# Nanobody substitutions against a UPF0033 domain

The target is a bacterial UPF0033 domain-containing protein, possibly a single domain of it. The binder is a 126-residue nanobody, and its site is a mostly helical face of the target with adjoining loop and strand residues.

Target sequence: MHDVTATLDITREVCPMTYVRTKLKLESLGSGAVLEVFLKGSEPLKNVPRSAREEGHEVLALEPRPDGTHRLLLRKQGR

Starting nanobody: EVQLLESGGGEVQPGGSLRLSCAASGFTLSSADMSWYRQAPGKQREWVSTIDSDGDTYYAESVKGRFTISRDNAKNTLYLQMSSLRAEDTAVYYCAAALIYFRGSSPYGVTIKKYWGQGTLVTVKP

Co-folded model of the target and the binder:
């Protein structure tokens, strides 16, 4: 169980704005912050966690929800 | 030209309050994620609070319940209301803006530029 610092809903976004909005939010938070991201669709499910990991962030959880969306938890790493 | 100018710092007794301001120019403040950071002597700069372009607010655990971030879009000004101040809140406080710029070379080729003010000193007396 993780205390969430911020929440971002990108369930209505499409590439590239899905990751762009996630990256902006992570840049706007402090190291160690936990970002909760709601996302939908096969492309964001693959690309957002992958891109976050490539930038050095930690994926804490990725869970399906009853409404067909997913809940992604990211921990901002680095500075 | 993007500019951020902090003001409102000063000396205060423990338990006191201060309001910091950050006047923004060269961009529309409500179109950016706006943040406060602070740096105590001999320490690394740490994140304090963010208000995003949607108006949602986020706080570092160390300041939750004591600090409130807000903005006045008509004045293009960001605020930090600090209450219940403690000695450990002594620091230079910086206003920051995160802006998105598109480079156009790739669907993922965006640049986020972060702009900083010069800082305003807050001293909480022992």
């Amino acid at each position: 169980m993780h205390d969430v610092t911020a929440t971002l809903d990108i369930t209505r976004e499409v590439c590239p704005m899905t990751y762009v909005r996630t990256k902006l939010k992570l840049e706007s938070l402090g190291s160690g912050a936990v970002l909760e991201v709601f996302l939908k669709g096969s492309e964001p499910l693959k690309n957002v966690p992958r891109s976050a990991r490539e930038e050095g962030h930690e994926v804490l959880a990725l869970e399906p929800r009853p409404d067909g969306t997913h809940r992604l938890l990211l921990r901002k790493q680095g500075r | 030209e993007v500019q951020l100018l902090e003001s409102g710092g000063g000396e205060v007794q423990p338990g006191g309050s201060l309001r910091l301001s950050c006047a923004a120019s060269g961009f529309t403040l409500s179109s950016a994620d706006m943040s406060w950071y602070r740096q105590a002597p001999g320490k690394q700069r740490e994140w304090v609070s963010t208000i995003d372009s949607d108006g949602d607010t986020y706080y570092a655990e160390s300041v939750k319940g004591r600090f409130t971030i807000s903005r006045d879009n008509a004045k293009n000004t960001l605020y930090l209301q600090m209450s219940s101040l403690r000695a450990e809140d002594t620091a230079v406080y910086y206003c920051a803006a995160a802006l998105i710029y598109f480079r156009g070379s790739s669907p993922y080729g965006v640049t986020i530029k972060k702009y900083w003010g010069q800082g305003t000193l807050v001293t909480v007396k022992p």

Numbering is sequential along each chain and follows no antibody scheme. All structures, and all verdicts on whether binding rises, falls or holds, are computed rather than measured. Each round makes substitutions in the reference, meaning the best nanobody so far.

## Round 1: V110F

V110, in CDR3, rests against target V20. In silico, V110F should raise affinity, and it enters the reference. The phenylalanine keeps that contact and adds target Y19 and K23, probably because its ring covers more of the helix.

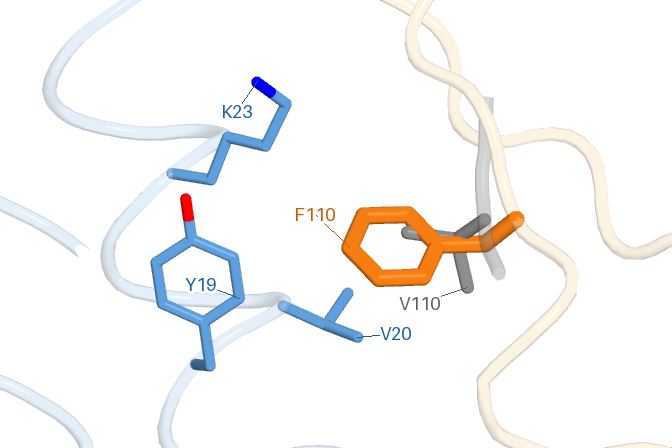
V110F beside target Y19, V20 and K23, with the old side chain gray, the new one orange and target residues blue. Only one of the repeated predictions is pictured each time, with dashes for its possible hydrogen bonds; a bond that most other predictions lack is treated as absent in the text.

## Round 2: D52R

D52, in CDR2, forms a salt bridge with target K25. The prediction makes D52R a heavy loser for binding. No reliable pose emerges, but arginine plausibly replaces attraction with repulsion near target K25 and R21.

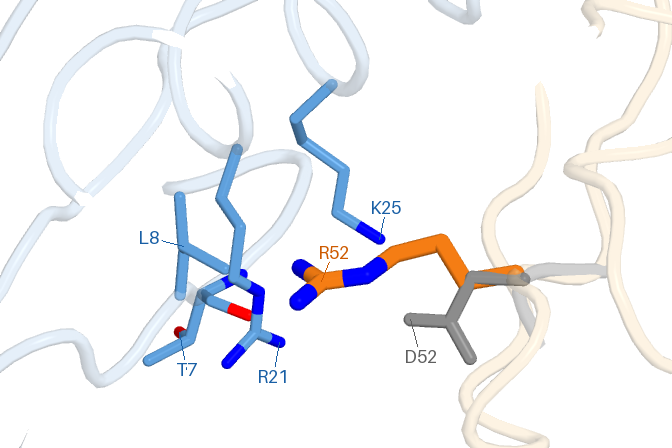
D52R laid onto the earlier pose, near target R21 and K25.

## Round 3: Y58R/Y108F

Y58, in CDR2, touches target A6 and L29 and hydrogen-bonds to the T7 backbone. Y108, in CDR3, lies against target C15 and P16. Predicted affinity is flagged as sharply down. The variant cannot be placed with confidence, and neither substitution can be blamed alone.

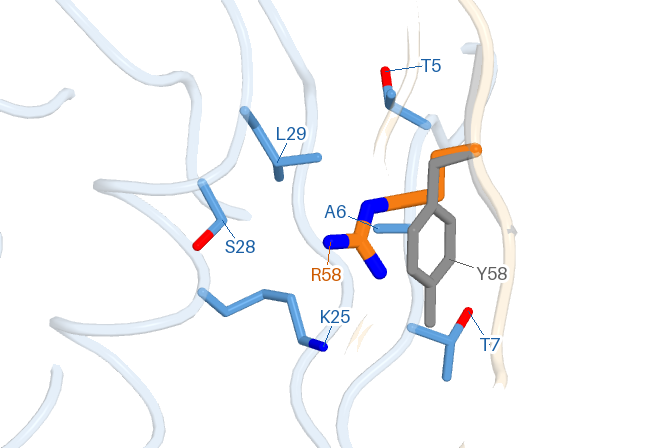
Y58R overlaid on the earlier pose, near target A6, T7, K25 and L29.

## Round 4: A98L/Y108R

A98, in CDR3, only grazes target L24 and S28, while Y108 meets target C15 and P16. The variant is predicted to engage the target more strongly than the reference, and both substitutions carry forward.

L98 nestles against target L24, E27 and S28, and R108 forms a salt bridge with target E54. Better filling, the charge pair or both may account for the gain. Meanwhile, binder Y58 loses its bond to target T7, and binder I100 its packing against target V20 and L24.

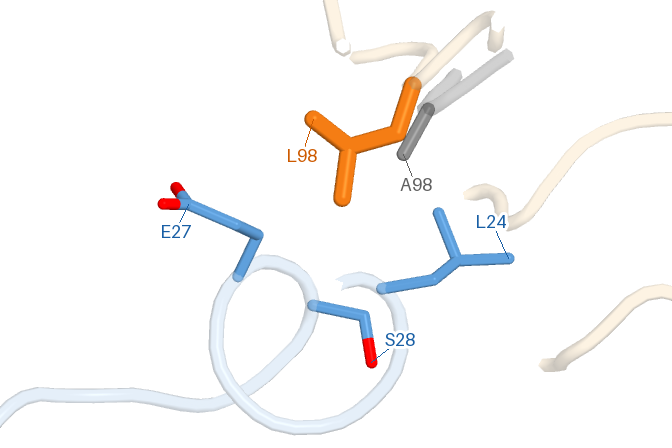
A98L with target L24, E27 and S28.

## Round 5: L29F/F110Y

The binder's L29, in CDR1, has no stable target contact, whereas F110 touches target Y19, V20 and K23. Compared with the reference, modelled affinity is about unchanged, so neither substitution is kept. F29 also lacks a stable contact, and Y110 retains only target V20. The contacts do not explain why this loss is tolerated.

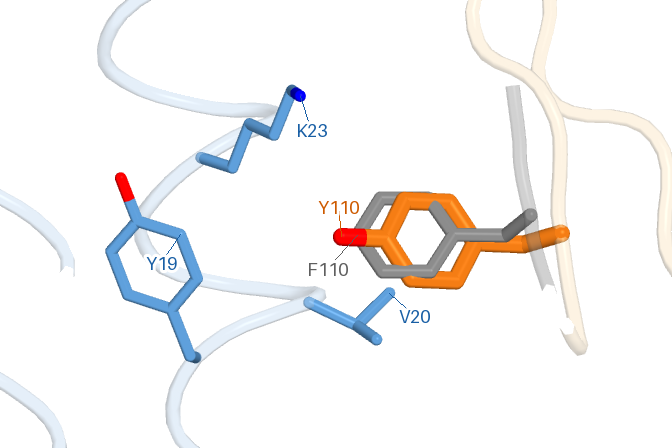
F110Y with target Y19, V20 and K23.

## Round 6: Y58F/F110V

Y58 touches target A6 and L29 and now hydrogen-bonds to K25, while F110 covers target Y19, V20 and K23. In silico, the pair should greatly lower affinity. F58 keeps the packing but lacks the hydroxyl for the hydrogen bond, and V110 reaches only target V20. Either loss could contribute.

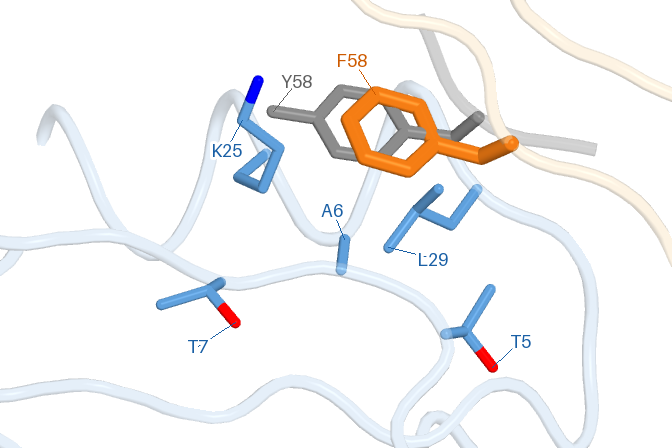
Y58F with target A6, K25 and L29.

## Round 7: Y58D/L98W

Y58 contacts target A6, K25 and L29, and L98 sits against target L24, E27 and S28. This pair comes out a heavy loser for predicted binding.

D58 keeps target A6 and forms a salt bridge with K25, but gives up L29. W98 gains a hydrogen bond to the target E27 backbone but leaves L24. The new polar contacts may fail to repay the lost hydrophobic ones.

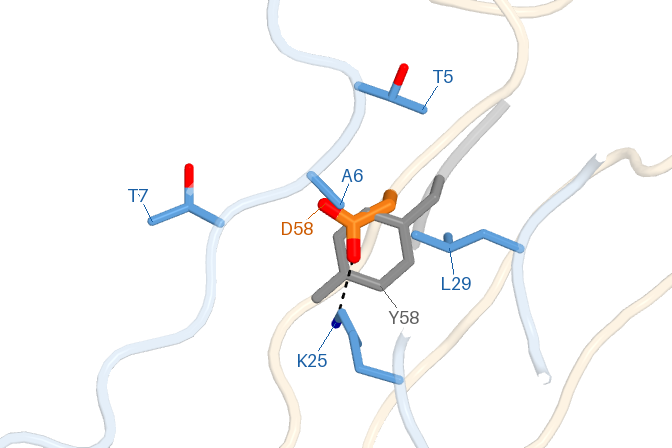
Y58D with target A6, K25 and L29.

## Round 8: F110V

F110 spans target Y19, V20 and K23. With valine restored, computed affinity is flagged as steeply down. V110 touches only target V20, which supports the inference that a large aromatic side chain suits this spot. This substitution alone could explain round 6.

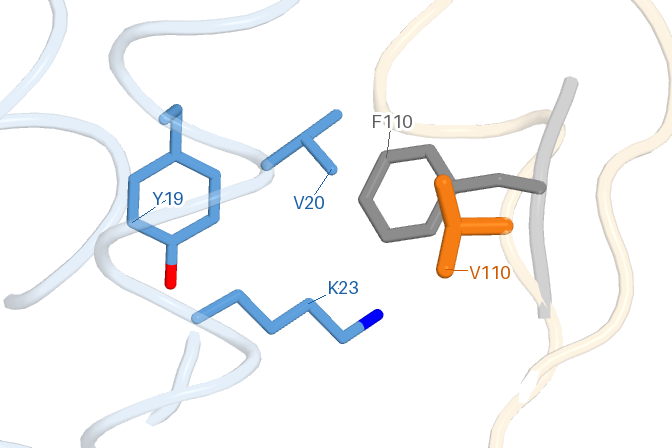
F110V with target Y19, V20 and K23.

## Round 9: I112R/K114R

In CDR3, I112 lies against target K23, L24 and E27, and K114 just brushes E27. The variant is expected to engage the target far less strongly than the reference. It has no dependable pose. One possibility is that R112 puts charge where a compact hydrophobic group fits, though it is not tested alone.

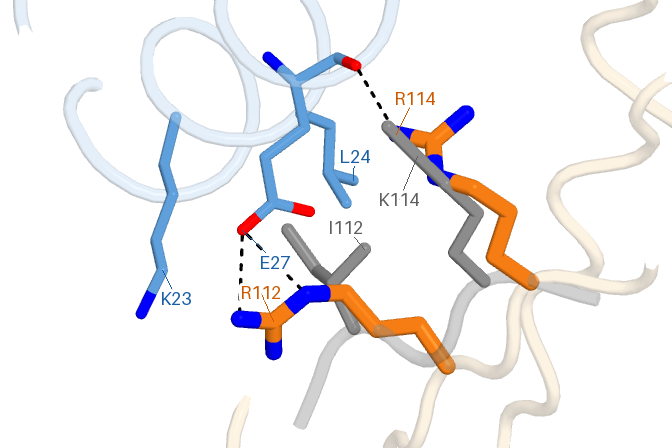
I112R/K114R with target K23, L24 and E27.

## Round 10: D33M/K114R

D33, in CDR1, touches target L24 and S28 and hydrogen-bonds to the latter, while K114 skims target E27. Against the reference, the variant shows a large loss of predicted affinity. Its placement is uncertain. Methionine cannot reproduce the aspartate's hydrogen bond, but K114R, shared with round 9, may also be responsible.

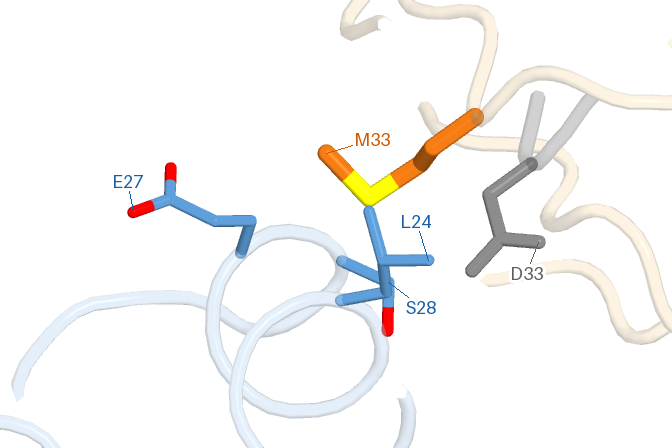
D33M with target L24, E27 and S28.

## Round 11: Y58E/I100A

Y58 contacts target A6, K25 and L29, while I100, in CDR3, hardly reaches target V20. In silico, the pair should lower affinity severely. There is no trustworthy pose, so contacts cannot explain the drop.

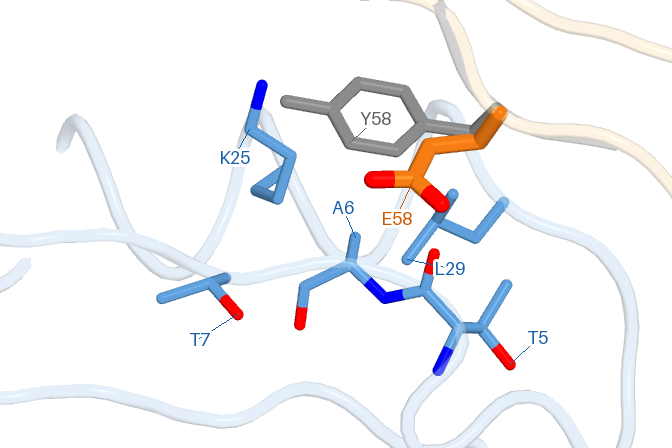
Y58E laid onto the earlier pose, near target A6, K25 and L29.

## Round 12: Y58L/K114R

Y58 rests on target A6 and L29 and bonds to K25, and K114 lightly touches target E27. The calculation calls this pair a major loser for binding.

L58 preserves the packing without the hydrogen bond. R114 gains a salt bridge and a backbone hydrogen bond with target E27, but sits close to the like charge of target K76. That repulsion or the missing bond may outweigh the gains.

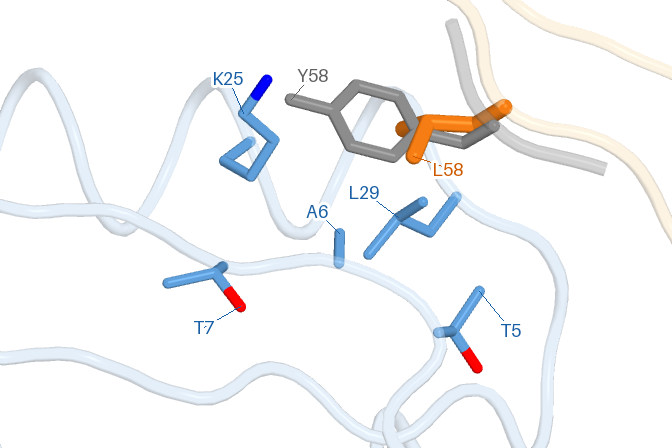
Y58L with target A6, K25 and L29.

## Round 13: T50H

T50, in CDR2, hydrogen-bonds to the backbone of target S28. Predicted affinity for T50H is flagged as far down. No convincing pose is found, but histidine is probably too bulky to stand in for the small hydroxyl side chain.

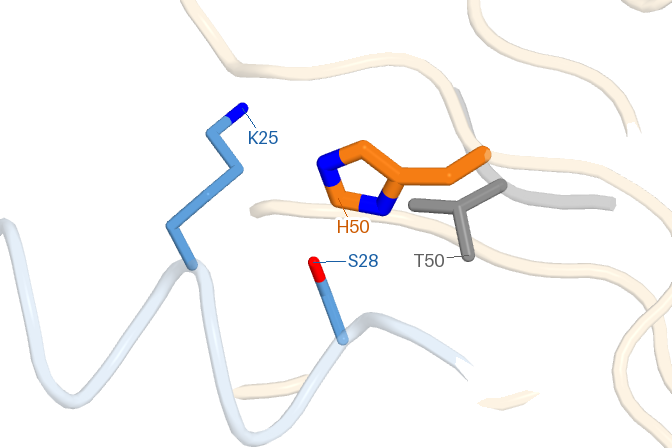
T50H with target K25 and S28.

## Round 14: Y58D/F110V

Y58 meets target A6, K25 and L29, and F110 meets target Y19, V20 and K23. The variant is modelled as engaging the target much more weakly than the reference. Its pose is unresolved, and since F110V is costly alone, the effect of Y58D remains unclear.

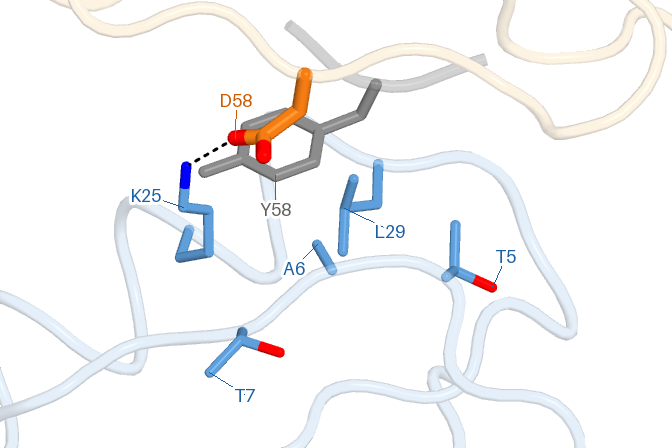
Y58D among target T5, A6, K25 and L29.

## Round 15: Y58N/G109D

Y58 contacts target A6, K25 and L29, while G109, in CDR3, has no lasting target contact. Compared with the reference, the variant shows a gain in predicted affinity, and both substitutions are kept.

N58 retains the packing and the hydrogen bond to target K25, and adds a bond to the target T5 backbone. D109 makes no stable contact. The extra bond is a plausible cause, but an effect of D109 on loop shape or charge cannot be excluded.

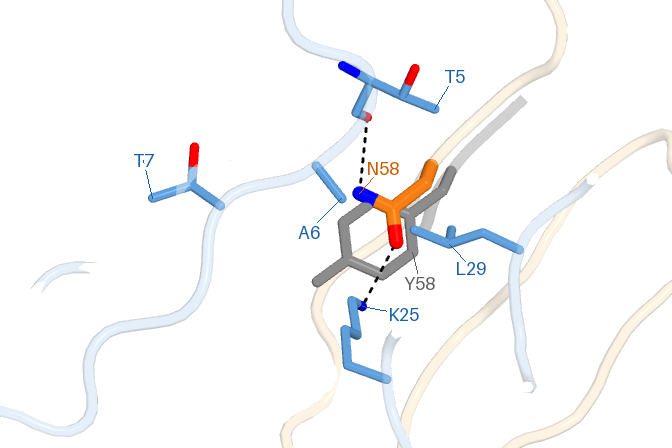
Y58N with target T5, A6, K25 and L29.

## Round 16: F110V

In the updated reference, F110 lies against target V20 and K23. In silico, F110V should lower affinity substantially, so the reference stands. Valine keeps only target V20, again suggesting that it is too small for this surface.

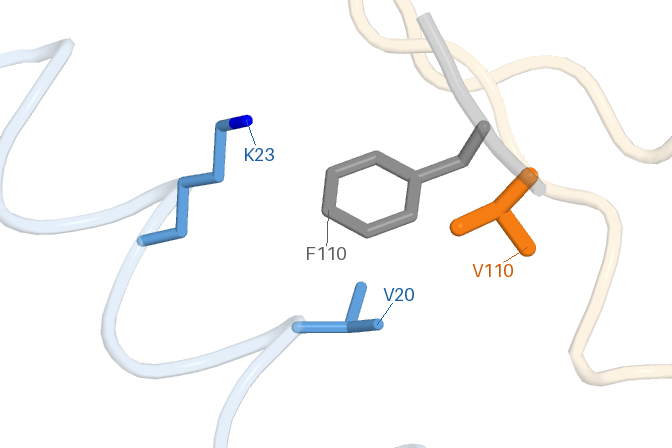
F110V with target V20 and K23.

## The resulting design

The best design comes from round 15 and carries Y58N/A98L/Y108R/G109D/V110F. It is predicted to bind far better than the starting nanobody, with moderate confidence in the modelled interface.

Final nanobody: EVQLLESGGGEVQPGGSLRLSCAASGFTLSSADMSWYRQAPGKQREWVSTIDSDGDTNYAESVKGRFTISRDNAKNTLYLQMSSLRAEDTAVYYCAALLIYFRGSSPRDFTIKKYWGQGTLVTVKP

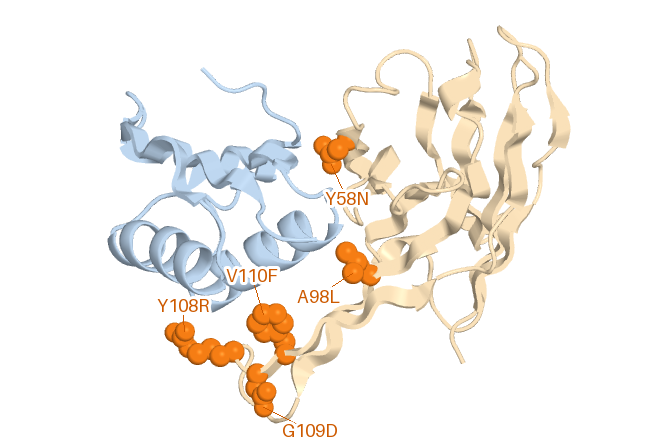
The whole final complex, with the target pale blue, the binder pale orange and side chains that differ from the start as orange spheres.

## What this target wants from a binder

The predictions favor hydrophobic CDR3 side chains along the target helix: F102 on target M17, F110 on V20 and K23, and L98 and I112 around L24 and E27. The evidence is strongest at binder position 110, where phenylalanine repeatedly beats valine and tyrosine appears tolerated. L98 and R108 are supported only as a pair, and in the final model R108 rests on target P16 without its earlier salt bridge.

Beside this patch, the models favor acidic binder residues D52 and D54 opposite target K25 and R21, and the small T50 bonding to the target S28 backbone. Binder D33 touches target L24 and S28, and the untested framework residue W47 covers target T5, L29 and G30. At binder position 58, the favored designs have a neutral side chain that both packs and hydrogen-bonds, although that position is never changed alone.

The predictions argue against arginine at binder position 52, histidine at 50 and valine at 110. More tentatively, because they appear only in pairs, the substitutions to avoid also include D33M, L98W, I112R, K114R and a charged side chain at 58.